Target: Conserved domain protein, from Clostridium

Target sequence: MSKKLCPKCGSEKIIPILYGYPTKEMFEDSDNDECILGGCCIASTEEAENLLNKYHCRECGFEWK

Starting minibinder sequence: SNSEELRKISPKTARKIANEIRRDADILARMIDAERKEKGRSRAFLAIKFADQILILRQEKKVLKDLRKIFGDDLKDVVDAVINAIDEVIAEVQ

Modelled complex:
Amino acid sequence: MSKKLCPKCGSEKIIPILYGYPTKEMFEDSDNDECILGGCCIASTEEAENLLNKYHCRECGFEWK
Amino acid sequence: SNSEELRKISPKTARKIANEIRRDADILARMIDAERKEKGRSRAFLAIKFADQILILRQEKKVLKDLRKIFGDDLKDVVDAVINAIDEVIAEVQ
């Protein structure tokens, strides 16, 4: 609904970090700076669950949950 | 994941695969670090707990070696950096 702001720099340029085996669409979205590919295989394990960032700021590079 | 399929991708896609593998390695490093530093786990315990994830990283390292062979100088610096990162993570539990 409303846009998120980067908690570090205040930018509106926020994109999601996506996890899992990349599809053709995911690669295309990443090429257009619409997502970050966050990890496919280790990221999908139960042990990783609490470590996964969800957002990436395109302005300053900060990542958060 | 097979050598024949990798020969058909662009260098741009190959770089994205390498960067995603780097993120996988970073995630495992953080998981190991948390268990070691926060719970005082031994190297032997870590090797057992993360055995499956270590296997995954070894398989991803093989993909990186194939990319290095196929794409040569175009990807060498990126691939070698990620291989080194994987080797460091694996060394933490051996």

All structures and binding effects described here are computed rather than measured.

Asp24Val vs. the starting design, the first template: predicted binding is far weaker. Asp24, on binder helix 2, hydrogen-bonds to the target backbone from Cys40 through Ala43 and rests against Gly39, Cys41 and Ile42. The variant cannot be placed reliably on the target. Valine's side chain cannot form hydrogen bonds, so the swap probably removes a central anchor.

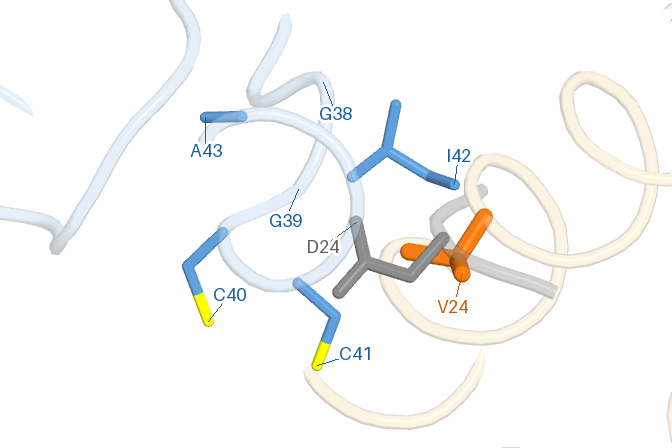
Asp24Val beside target Gly38 through Ala43, with the old side chain gray, the new one orange and target residues blue. In every panel, a dashed line is a polar contact in that particular model; some don't hold up in repeat predictions, and the text doesn't count them.

In the Gln53His variant, modelled recognition of the target is better. Gln53, on binder helix 3, touches target Ile42 and hydrogen-bonds to Glu47. Histidine keeps both interactions and also reaches target Thr45, suggesting that its ring covers this surface more fully. Elsewhere, binder Leu28 meets target Ile42, and binder Glu20 bonds to the backbone of target Gly39. This variant becomes the template.

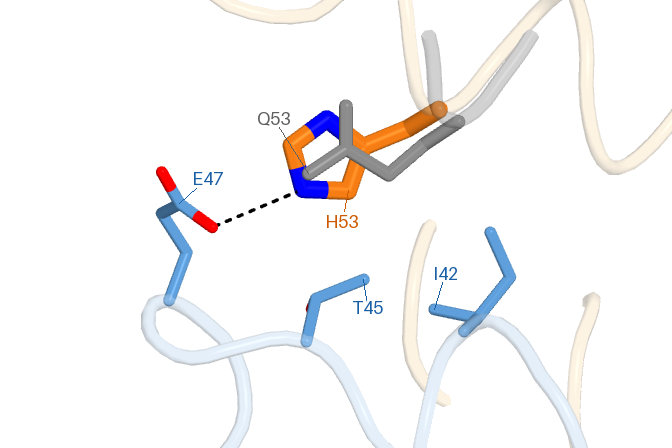
Gln53His with target Ile42, Thr45 and Glu47.

The predicted outcome of Arg30Lys is no real change in binding. Arg30, on binder helix 2, lies against target Leu51 and hydrogen-bonds to its backbone, whereas lysine only grazes it. The salt bridge from binder Lys12 to target Asp31 also disappears, so neither interaction seems essential. The template keeps Arg30.

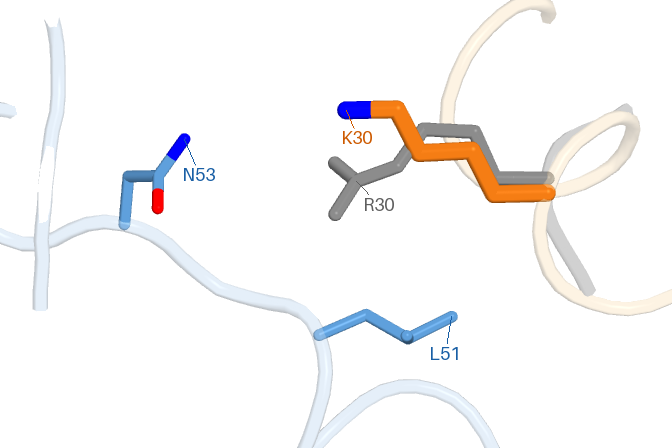
Arg30Lys with target Leu51 and Asn53.

Following Asp24Met and Ile27Leu, both on binder helix 2, the complex shows severely impaired predicted binding. In the template, Asp24 grips the target backbone and Ile27 sits against target Ile42 and Ala43; the variant has no dependable binding mode. Losing the aspartate could account for this, as with valine, and leucine's own effect is unknown. Neither swap is kept.

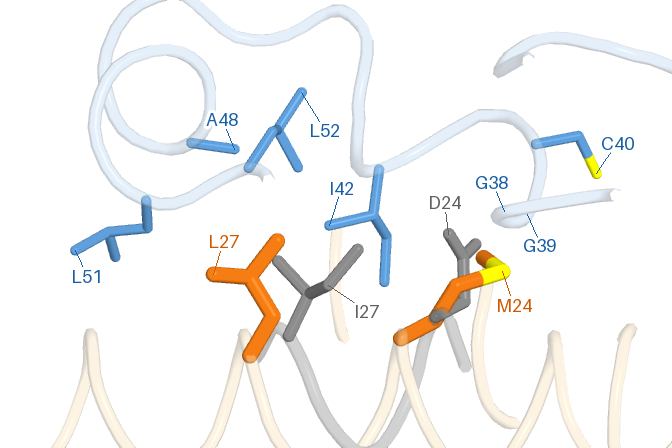
Asp24Met and Ile27Leu with target Gly38 through Cys40, Ile42, Ala48, Leu51 and Leu52.

With Arg23His and Leu28Arg on helix 2, the binder is expected to underperform the template by a wide margin. Binder Arg23 touches target Gly38 and forms a salt bridge with Glu63, while binder Leu28 meets target Ile42. The variant's placement is too uncertain to read contacts from. A lost charge pair or a new charge beside a hydrophobic side chain could be responsible, and both swaps are dropped.

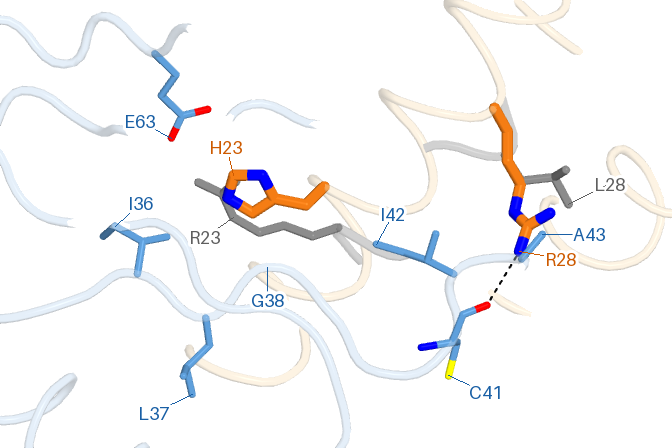
Arg23His and Leu28Arg with target Ile36 through Gly38, Cys41 through Ala43, and Glu63.

Met31Leu on the binder: computed binding is flat vs. the template. Either side chain at this helix 2 position contacts target Glu47, Ala48 and Leu51, so leucine appears to be an adequate hydrophobic substitute. Among other shifts, binder Arg30 loses its bond to the target backbone. Met31 stays.

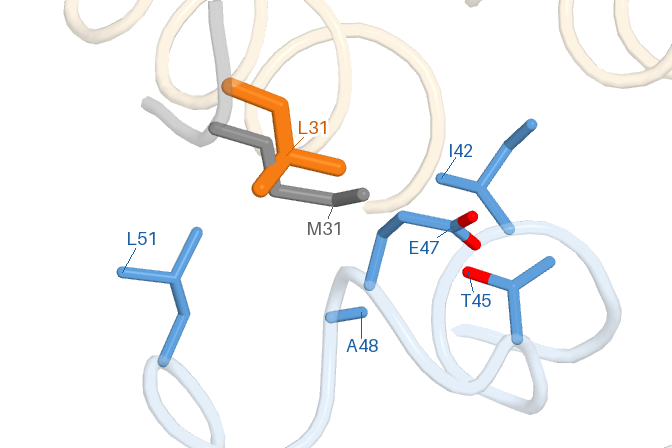
Met31Leu with target Ile42, Thr45, Glu47, Ala48 and Leu51.

Arg30Pro vs. the template: weaker in the prediction. Proline gives up arginine's hold on target Leu51 and finds no lasting contact, while binder His53 loses its contact with target Thr45 and its hydrogen bond to Glu47. Since lysine is tolerated here with little contact, the likelier cause is proline's tendency to distort a helix. The swap is discarded.

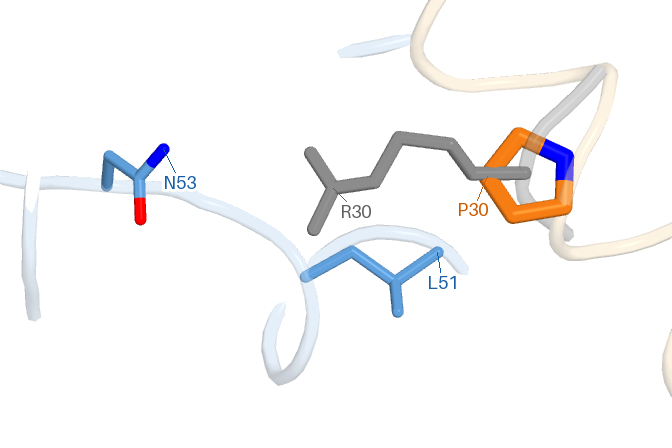
Arg30Pro with target Leu51 and Asn53.

In the Lys16His variant, predicted recognition is poorer. Lys16, on binder helix 2, lies along target Phe27, hydrogen-bonds to Ser30 and forms a salt bridge with Asp31. Histidine hydrogen-bonds to target Ser30 and Asp31 but misses Phe27, and both this position and binder Lys12 lose their salt bridges. Lysine's reach and charge probably both matter, and it is retained.

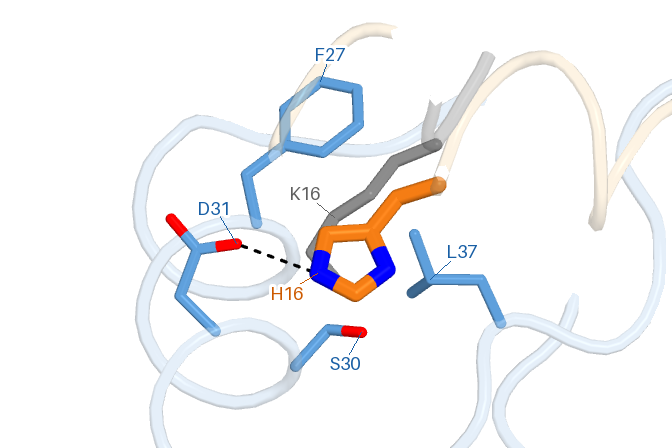
Lys16His with target Phe27, Ser30, Asp31 and Leu37.

The modelled outcome of His53Thr is a loss of binding. From binder helix 3, histidine spans target Ile42, Thr45 and Glu47, hydrogen-bonding to the last. Threonine merely brushes Ile42 and Thr45 and seems too short to reach Glu47. His53 remains in the template.

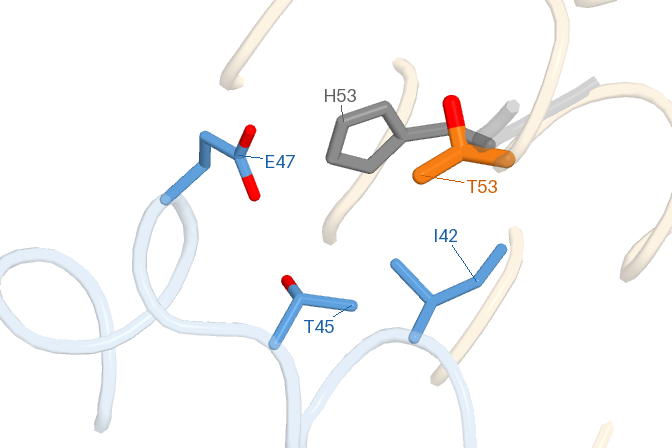
His53Thr with target Ile42, Thr45 and Glu47.

Following Arg23Lys and Met31Asp on binder helix 2, computed binding is greatly impaired, and no trustworthy arrangement of the complex emerges. Lysine keeps the charge but may not reproduce arginine's bridge to target Glu63. Aspartate would put a negative charge near target Glu47 and remove hydrophobic cover from Ala48 and Leu51. The effects cannot be separated, and neither swap goes forward.

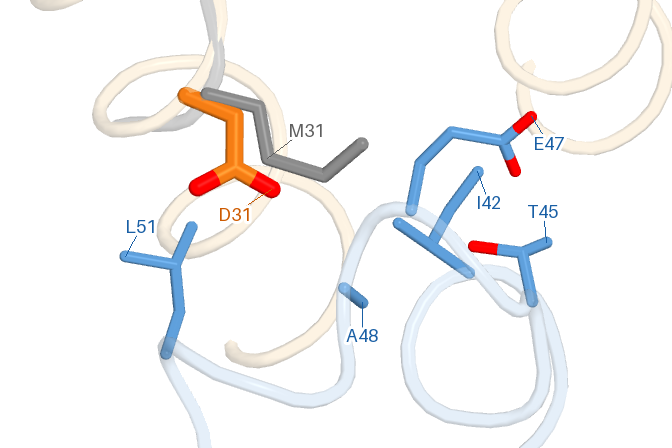
Met31Asp, with the variant laid onto the earlier design's pose, beside target Ile42, Thr45, Glu47, Ala48 and Leu51.

With Ile56Ala, the binder is predicted to underperform the template. Ile56, on binder helix 3, covers target Cys41 and Ile42, while alanine scarcely reaches Ile42. Binder Glu60 picks up a contact with Cys41, but binder Lys12 and Lys16 lose their bridges to target Asp31. Hydrophobic bulk appears useful here, and Ile56 stays.

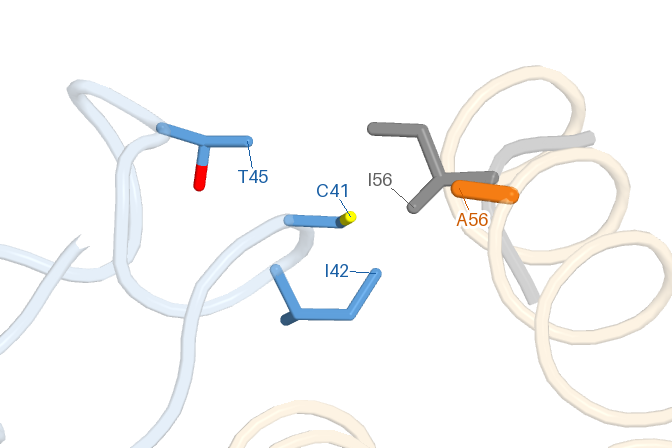
Ile56Ala with target Cys41, Ile42 and Thr45.

Glu20Lys on the binder: modelled binding is sharply down vs. the template. Glu20, on helix 2, sits among target Pro22, Leu37, Gly39 and Cys40 and bonds to the Gly39 backbone. Lysine keeps these contacts and adds backbone bonds to target Gly20 and Gly38, so the local contacts do not explain the drop. A positive charge may be costly in this largely nonpolar site, and binder Lys12 and Lys16 again lose their salt bridges. The template is unchanged.

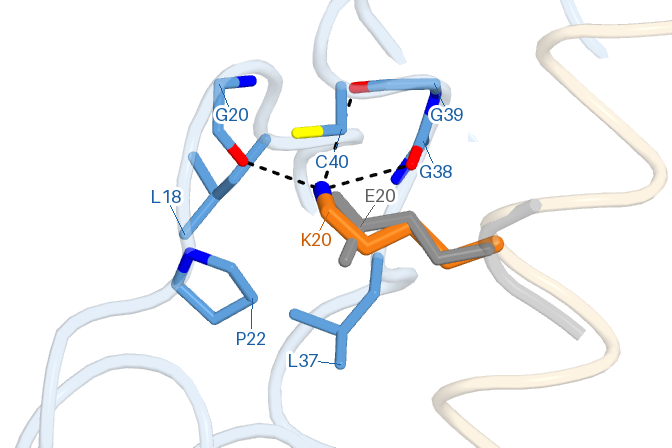
Glu20Lys with target Leu18, Gly20, Pro22 and Leu37 through Cys40.

Glu20Met vs. the template: predicted binding is stronger. Methionine keeps the contacts with target Pro22, Leu37 and Cys40 while giving up the bond to Gly39, and binder Lys16 now touches Leu37 too. The gain comes despite binder Arg30 lying close to the like-charged target Lys65. Taken with the lysine result, this suggests that the site favors a nonpolar side chain over a charged one that makes hydrogen bonds. Met20 joins His53 in the template.

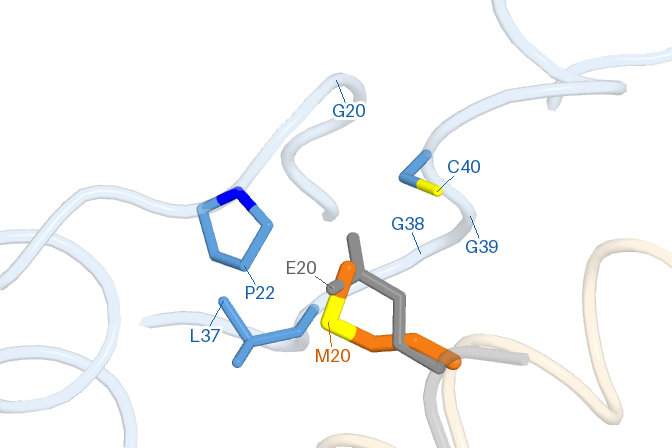
Glu20Met with target Gly20, Pro22 and Leu37 through Cys40.

In the variant carrying Asp52Glu and His53Glu on binder helix 3, computed recognition is poorer. Position 52 makes no consistent target contact with either side chain. Glu53 still touches target Ile42, but loses histidine's packing against Thr45 and Glu47 and brings a negative charge close to the latter. Repulsion is a plausible cause, although neither swap is tested alone. Both are set aside.

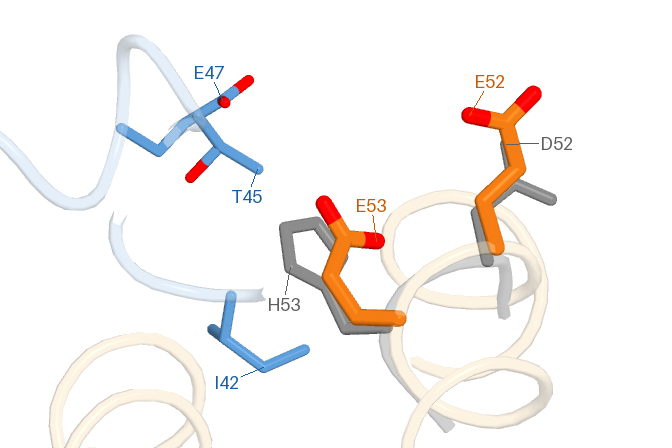
His53Glu and Asp52Glu with target Ile42, Thr45 and Glu47.

The expected outcome of Leu28Lys is a large loss of binding. On binder helix 2, leucine's contact with target Ile42 gives way to a hydrogen bond with the Cys40 backbone. Contacts form elsewhere, including a salt bridge from binder Lys39 to target Glu47, but the bridges to target Asp31 are lost and binder Lys16 leaves target Phe27. A charge beside Ile42 is probably unfavorable, which also fits the variant containing Leu28Arg. The swap is not kept.

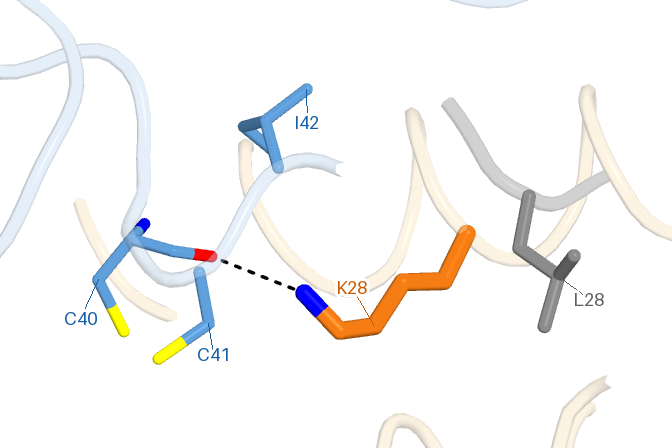
Leu28Lys with target Cys40, Cys41 and Ile42.

Following Thr13Asp and Leu28Phe on binder helix 2, the complex shows improved predicted binding. Asp13 keeps threonine's contact with target Phe27 but sits near the like-charged Asp31, and Phe28 touches target Ile42 more lightly than leucine does. These local changes do not explain the gain. It may arise on helix 3, where binder Phe50 meets target Glu47 and binder His53 gains a hydrogen bond to target Thr45. Neither swap can be credited alone, and both are carried forward.

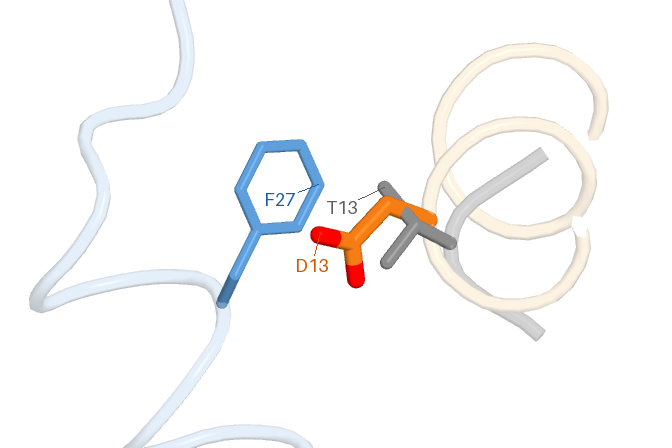
Thr13Asp with target Phe27.

The best design overall carries Thr13Asp, Glu20Met, Leu28Phe and Gln53His. It is predicted to bind far better than the start, and its interface is modelled with confidence.

Its sequence: SNSEELRKISPKDARKIANMIRRDADIFARMIDAERKEKGRSRAFLAIKFADHILILRQEKKVLKDLRKIFGDDLKDVVDAVINAIDEVIAEVQ

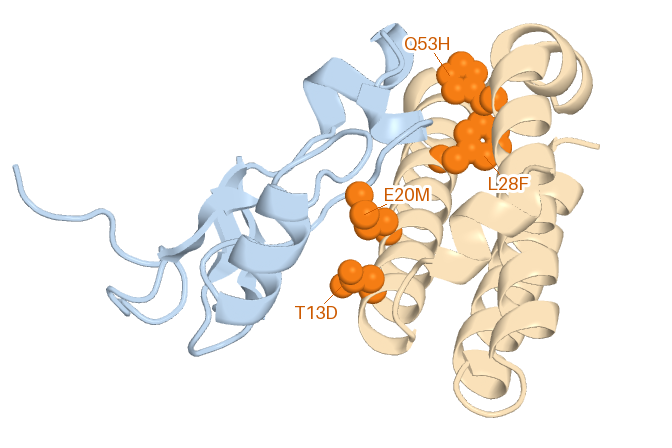
The whole final complex, with the target pale blue, the binder pale orange and the side chains that differ from the start as orange spheres.

Against this target, the predictions favor a binder anchored by Asp24, whose carboxylate bonds to the target backbone from Cys40 through Ala43. Hydrophobic binder residues Ile27, Ile56 and Leu57 gather around target Ile42, with leucine or phenylalanine at position 28. Methionine is the best of the side chains tried at binder position 20, facing target Pro22 and Leu37, and histidine is the best at 53, facing target Thr45 and Glu47. Binder Lys16 supplies a long, positive side chain for target Phe27 and Asp31. Binder Arg23 pairs with target Glu63, though its contribution is never isolated. There is some latitude at binder position 30, which accepts arginine or lysine, and at 31, which accepts methionine or leucine.

On the binder, the predictions disfavor hydrophobic replacements for Asp24, lysine at 20 or 28, histidine at 16, proline at 30, and short side chains at 53 or 56. Acidic residues at 31 or 53, near target Glu47, also look unfavorable, although that evidence comes only from paired swaps.